Side-chain swaps in a minibinder against a HEPN AbiU2-like protein

A helix-borne tryptophan, with a tyrosine and a phenylalanine nearby, marked the binding site on the target, a HEPN AbiU2-like domain-containing protein from Burkholderiaceae. All structures and effects described here came from computation, and none was measured experimentally.

Target sequence: MALTRRQRLRRVGTVCCHTLRNLAYYRAWFEMEKPRANEQFWISVNGNFADVTVLEWCKVLADDKGKHHWTKVVRDERAFMIGLLARLGTDEVTWSAYVKAMRFLRDKFIAHLDDELLMTLPQLDVAKVSVVYLYTYLLENEDERDVFVDAPQNAVEWFDRFSDEARAIYHA

Starting 76-residue minibinder: MKKIRTVKFKAEKGFKYTFKNIIFLVNRSTKKGGAKVELLDEEKNAYKFVFSNGDIVTAYVDDDGDLVIIIEEDEE

Predicted complex (target, then binder):
Amino acid sequence: MALTRRQRLRRVGTVCCHTLRNLAYYRAWFEMEKPRANEQFWISVNGNFADVTVLEWCKVLADDKGKHHWTKVVRDERAFMIGLLARLGTDEVTWSAYVKAMRFLRDKFIAHLDDELLMTLPQLDVAKVSVVYLYTYLLENEDERDVFVDAPQNAVEWFDRFSDEARAIYHA
Amino acid sequence: MKKIRTVKFKAEKGFKYTFKNIIFLVNRSTKKGGAKVELLDEEKNAYKFVFSNGDIVTAYVDDDGDLVIIIEEDEE
């Protein structure tokens, strides 16, 4: 059954919010000087937050044949890309390499001795900026008939809310 | 001139550090993201991370199963 454009917009927006929430949880852990207890538990839990971040990010910004990819909901793809590259301070070649690195990170973490054993580990700050840009772009340019009326209205505030929540838990 | 510091994560009984754990613990220990990552020794689960600013991190699992992260930085 095919999704309507309104349904696709809601789902892409939701995936953006999930990406930002999990990234906020993961990054808040960096600010802890020392885990209070159960260090192995927190290593595992924060690894899961990072996994979900990469998985959700790829759905909206890497998997161009997927139903949740930004190209399925953004009408002016050129305007979107020009704005994204400007926001990141980068060019299309570098962005394409970043997308490939994020897909590789999602797909594979294990190096093999009989292959080239190099990988590029992508900087997740770029993932944050790109998802904030996408979500904000949808609110400003693709929100028809109040698709996002009950959704977060500010992606940065959404991220910061969960950063604060996680910090409170980690410092407790 | 490079400064060298070592961070060590003890392994509780039955816990085994995976490549994914190592990536994220290196990111946490350096507060950095992107890097070029190279496998140095599969048996020791040893990896070299080269960051764009020239910082180098070597991470490996020692004989006790603990994760050792050696960080070489040019400046503070």

In the starting model, helix 1 of the binder lay against that tryptophan, W29, and against target Y26, F30 and I43. Binder strand 2 and the loop before it made backbone hydrogen bonds along the target segment from L117 to Q123. Each variant was made from, and compared with, the best design so far, called the template.

The paired swaps F19V, in helix 1, and G34T, in the loop before strand 2, reduced predicted binding. Binder F19 had rested on target F109 and M119, while G34 had only grazed target L121, P122 and Q123. The variant could not be placed reliably on the target, so its contacts offered no explanation, and neither swap could be blamed alone.

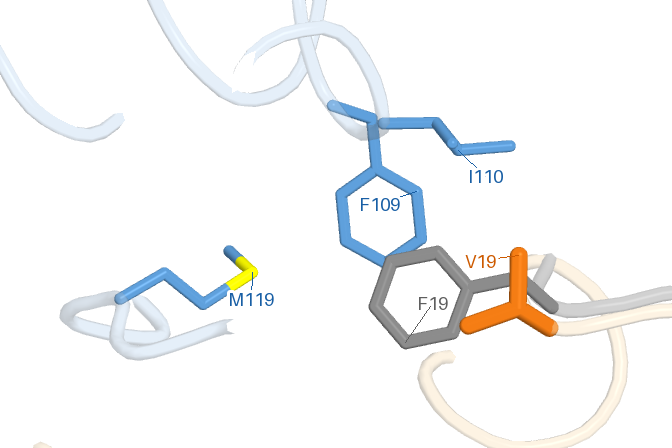
The F19V swap, with the old side chain in gray, the new one in orange, and target F109, I110 and M119 in blue. Only one of the repeated predictions is pictured each time, with dashes for its possible hydrogen bonds; some don't hold up in repeat predictions, and the text doesn't count them.

With F24H in helix 1, the modelled interface improved greatly. The phenylalanine had packed against target Y26 and A50. The histidine hydrogen-bonded to Y26 and packed against Y26, W29 and G47, suggesting that this spot suited a smaller ring with a polar edge to offer the tyrosine. Although binder K10 and Y17 lost their hydrogen bonds to target Q40, the variant became the template.

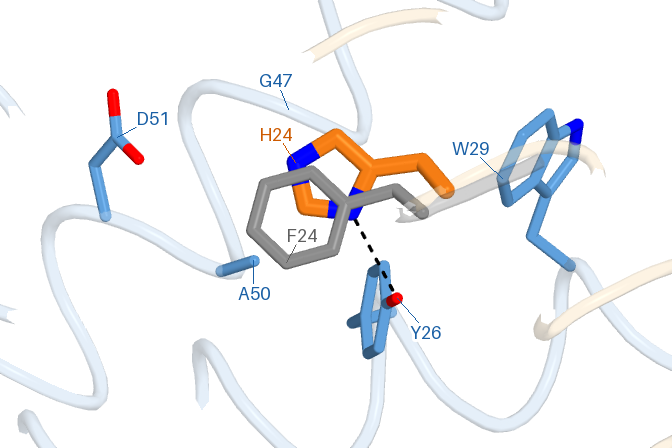
Binder F24H among target Y26, W29, G47, A50 and D51.

The loop swap F15S left predicted binding unchanged and was not kept. Serine touched target Q40 as phenylalanine had, so the aromatic ring appeared to add little against this polar residue.

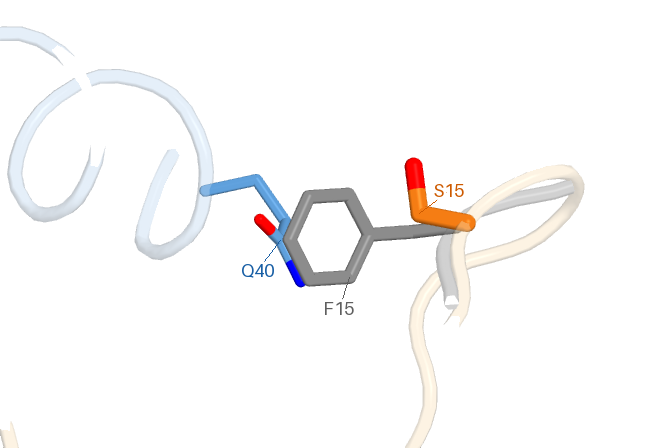
Binder F15S beside target Q40.

E12Y, in the same loop, scored level with the template. Both glutamate and tyrosine lay against target Q40, and a new backbone hydrogen bond between binder G34 and target L121 brought no net benefit. The template retained E12.

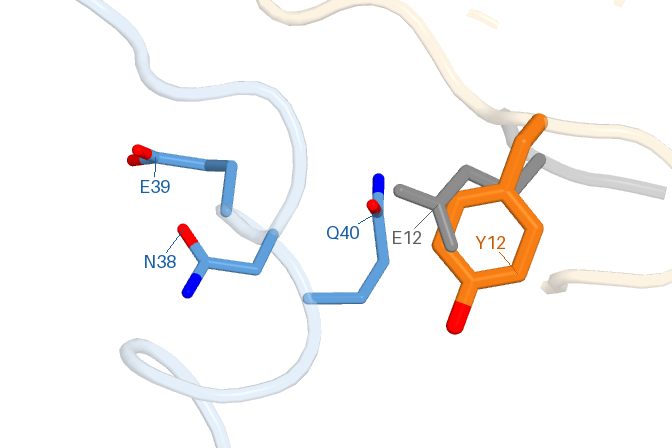
The E12Y swap near target N38, E39 and Q40.

Computed binding went up when G33D, in the loop after helix 1, was combined with E38L in strand 2. Glycine had made a backbone hydrogen bond to target Q123. Aspartate formed a salt bridge with target R27, packed against Q123 and L124, and hydrogen-bonded to the L124 backbone. Binder L38 settled on target L117, which the glutamate had scarcely reached. Elsewhere, binder K31 met target F30 and binder S52 bonded to target Q123. Charge pairing and added hydrophobic contact were both plausible contributors, and the swaps were carried forward together.

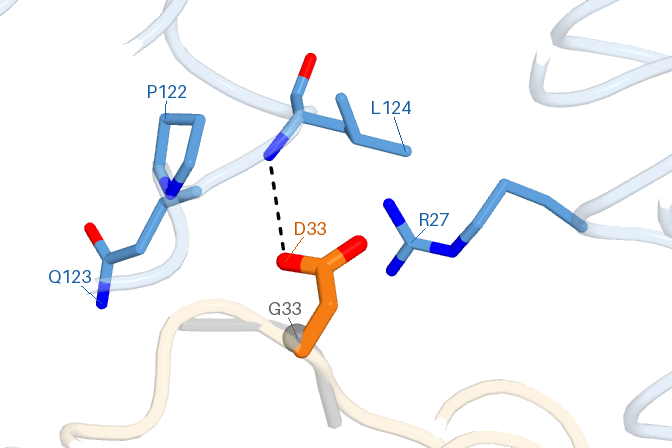
Binder G33D with target R27, P122, Q123 and L124.

Shortening a helix 1 side chain with I23V made no appreciable difference to the modelled interface. Valine reached target F109 and L121 just as isoleucine had, which suggested that the extra carbon was dispensable. The template stayed as it was.

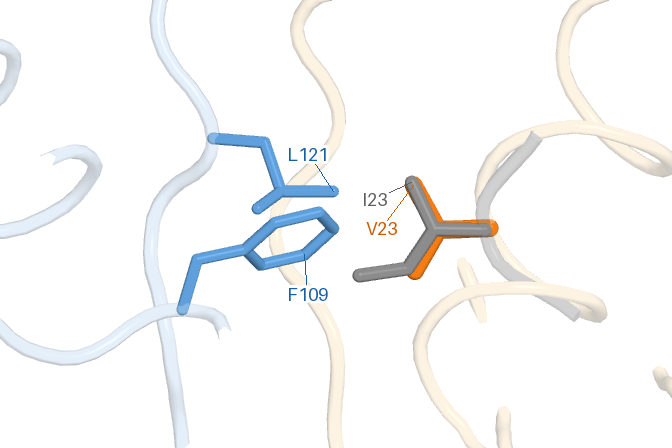
The I23V swap against target F109 and L121.

Predicted binding was unchanged by L39K in strand 2. The backbone hydrogen bond to target L117 persisted, and the lysine added packing on L117 and a hydrogen bond to the backbone of target D114. The cost of ordering a flexible, charged side chain may have offset these additions. The swap was not adopted.

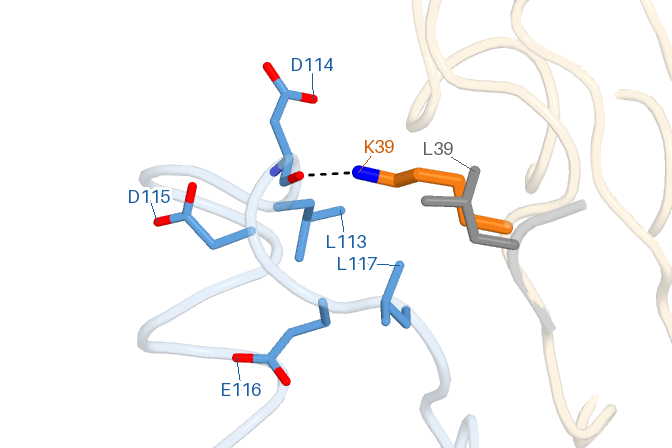
Binder L39K alongside the target segment from L113 to L117.

The helix 1 variant R28S scored below the template. Arginine had hydrogen-bonded to the backbones of target W29 and M32, packed against W29, F30 and M32, and formed a salt bridge with target E39. Serine kept only the F30 contact, and binder H24 and L25 also lost their packing on target W29. Serine was probably too short to cover the aromatic surface or reach the backbone beside it.

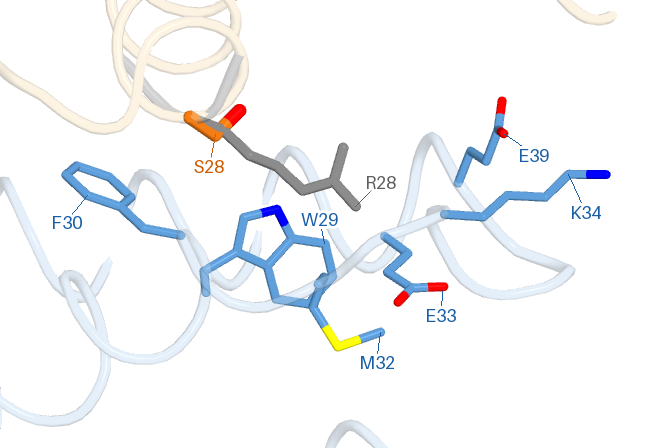
The R28S swap with target W29, F30, M32 and E39.

R28V placed a small hydrophobic residue at the same position, and computed binding went down. Valine packed against target W29 and F30 but could supply neither the hydrogen bonds nor the salt bridge of arginine. Binder K10 and Y17 regained their bonds to target Q40 without making up the deficit. Nonpolar contact with the rings was apparently not enough.

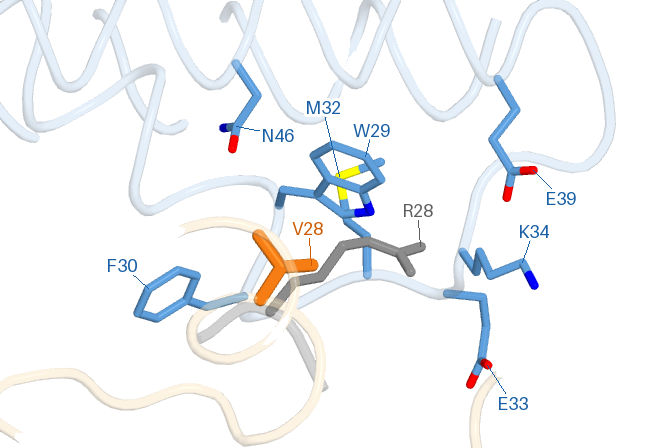
Binder R28V shown with target W29, F30, M32, E39 and N46.

The modelled interface held steady with F19L in helix 1. In this template, phenylalanine touched target L113 and M119, whereas leucine touched only L113. A fairly large aliphatic side chain thus seemed an adequate substitute for the ring, but it offered no advantage, and F19 remained.

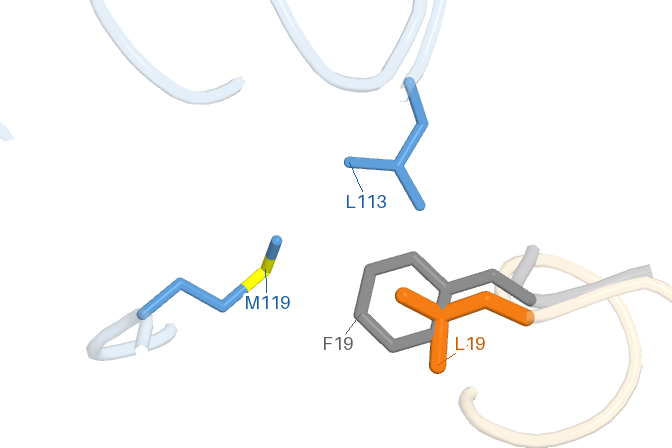
The F19L swap near target L113 and M119.

A35V, in the loop leading into strand 2, reduced predicted binding. Valine preserved the backbone hydrogen bond to target L121 and added packing on that residue, while binder S52 lost its hydrogen bond to target Q123. The contacts did not clearly explain the result, although a branched side chain may have fitted poorly so close to the paired backbones.

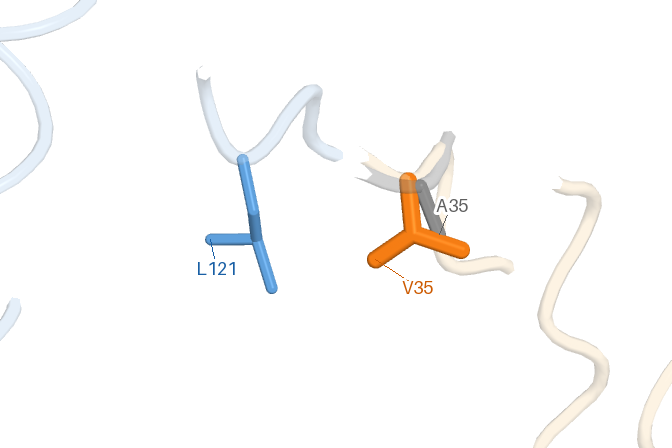
Binder A35V next to target L121.

With R28Q in helix 1, the modelled interface deteriorated. Glutamine hydrogen-bonded to target W29 and packed against W29 and P35, but it lacked the contacts that arginine had made with target F30, M32 and E39. Binder H24 lost its packing on target W29, as it had in the serine and valine variants. Taken together, these replacements suggested that the position needed both the reach of arginine and its charged, hydrogen-bonding tip.

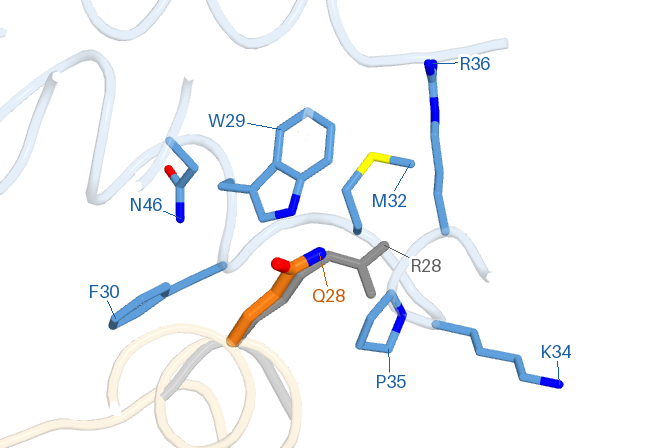
The R28Q swap amid target W29, F30, M32 and P35.

A variant combining the loop swaps K31E and D33V scored far below the template. Binder E31 still lay against target F30, as the lysine had. V33, however, only brushed target Q123, having lost the salt bridge to target R27 and the hydrogen bond to the L124 backbone. The backbone pairing of binder strand 2 also shifted. Loss of the aspartate's interactions was the likelier cause, but the charge reversal at binder position 31 was not tested separately.

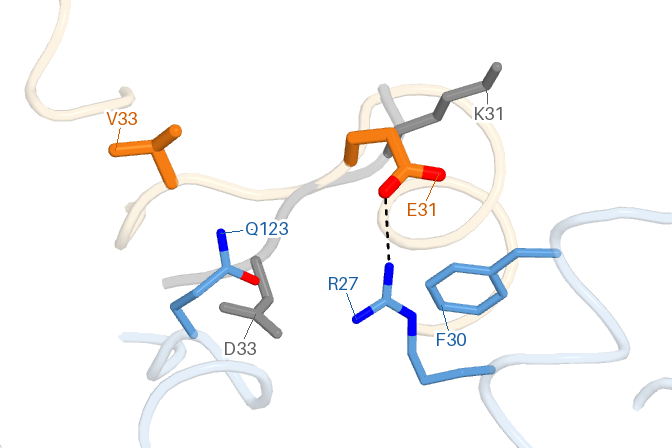
D33V and K31E with target R27, F30 and Q123, the old binder being laid onto the new pose.

L39M in strand 2 did not noticeably move computed binding. Methionine maintained the backbone hydrogen bond to target L117 and added side-chain contact with it. As with lysine, an unbranched replacement was tolerated, perhaps because the main chain made the important interaction. Leucine was retained.

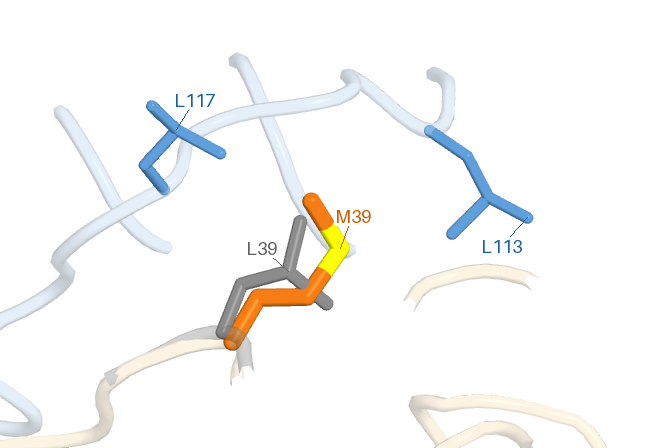
Binder L39M beside target L113 and L117.

Predicted binding was improved by K20F in helix 1. Lysine had formed a salt bridge with target D51 and rested on F109, whereas phenylalanine packed against target K108 and M119. Neighboring binder F19 moved from target L113 to I110 and L118. In strand 2, binder V37 gained a backbone hydrogen bond with target L118, and binder L39 exchanged target L117 for E116 as its backbone partner. Burying the ring against nonpolar side-chain atoms, together with this rearrangement, apparently outweighed the lost charge pair. This variant became the template.

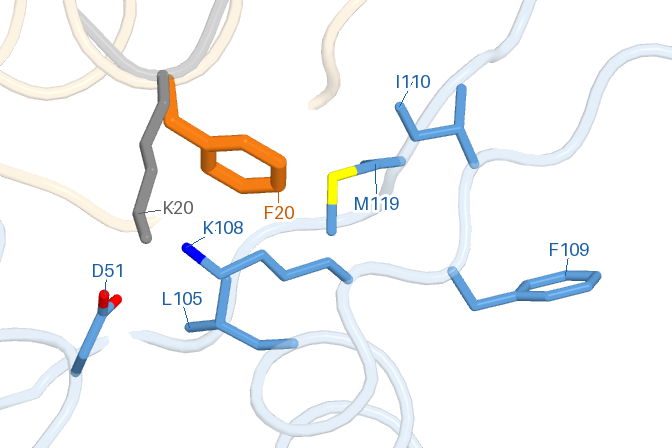
The K20F swap with target D51, L105, K108, F109, I110 and M119.

On this template, L39T in strand 2 lowered computed binding. Leucine had paired with the backbone of target E116 and packed against L118, while threonine paired with L117 and gave up that packing. Binder F19 and V37 also lost their interactions with target L118, and binder F20 left target M119. The short, beta-branched side chain seemed unable to support the arrangement that had accompanied K20F.

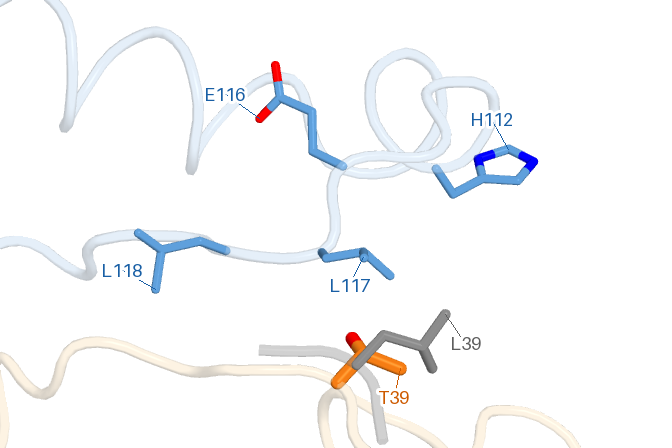
Binder L39T near target H112, E116, L117 and L118.

I23V was tried again, now with F20 in the same helix, and scored about the same as the template. Either side chain packed against target L121. Binder F20 gained contact with target L105, while binder F19 lost target L118 and M119, with no net effect. Isoleucine stayed in place.

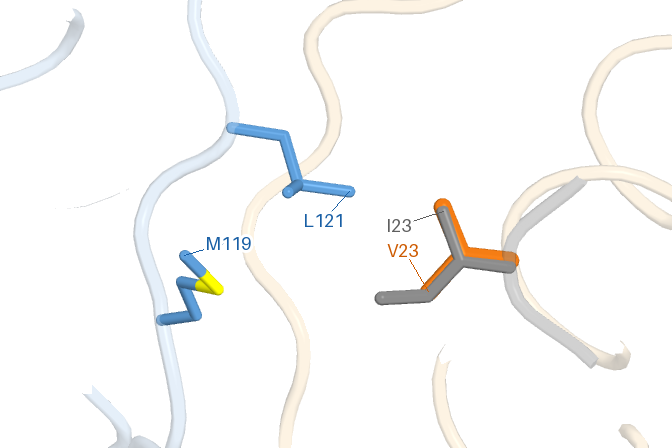
The I23V swap beside target M119 and L121.

When the loop swap G34T was made alone, the modelled interface deteriorated. Glycine had made only glancing contact with target L121 to Q123, whereas threonine packed against L121 and formed a backbone hydrogen bond to Q123. Further along, however, binder V37 lost its backbone bond to target L118, and binder L38 left target E116. Glycine may have allowed a loop shape that kept strand 2 well aligned, and it was retained.

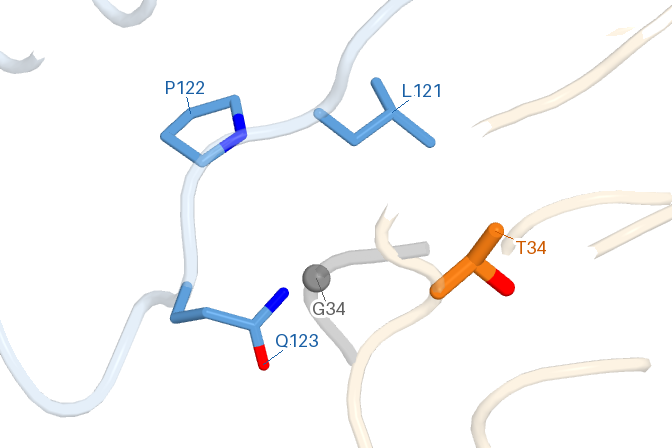
Binder G34T along target L121, P122 and Q123.

The best design overall carried K20F, F24H, G33D and E38L. It scored far above the starting design, and its interface was predicted with confidence.

Final sequence: MKKIRTVKFKAEKGFKYTFFNIIHLVNRSTKKDGAKVLLLDEEKNAYKFVFSNGDIVTAYVDDDGDLVIIIEEDEE

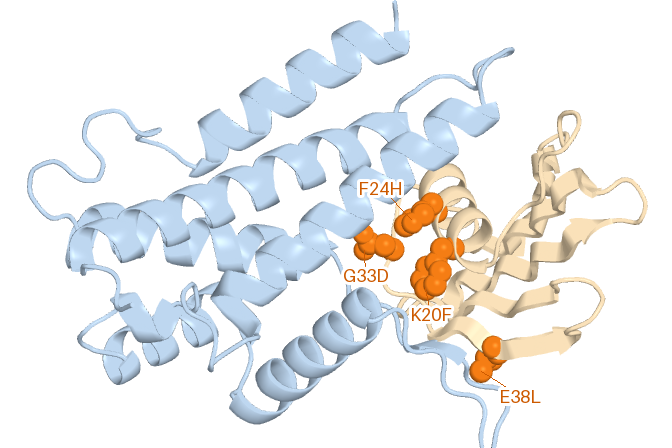
The whole final complex, with the target in pale blue, the binder in pale orange, and the side chains that differ from the start as orange spheres.

The predictions favored a binder helix that met the target's aromatic patch with both packing and hydrogen bonds. Histidine at binder position 24 served target Y26 and W29, and arginine at 28 covered target W29 and F30 while bonding to the nearby backbone. Toward target M119 and L121, hydrophobic side chains suited the helix: phenylalanine over lysine at 20, phenylalanine or leucine at 19, and isoleucine or valine at 23. Aspartate at 33, facing target R27 and the L124 backbone, was favored together with leucine at 38 on target L117, although neither was tested alone.

The models also favored intact backbone pairing from binder positions 35, 37 and 39 to the target segment from E116 to L121. That meant keeping glycine at 34, alanine at 35 and a longer side chain such as leucine at 39, where lysine and methionine were tolerated on an earlier template. The swaps at binder positions 12 and 15, near target Q40, mattered little. The changes to avoid were shorter, neutral residues at 28, the K31E and D33V combination, and beta-branched residues at 34, 35 or 39, even where they added local contacts.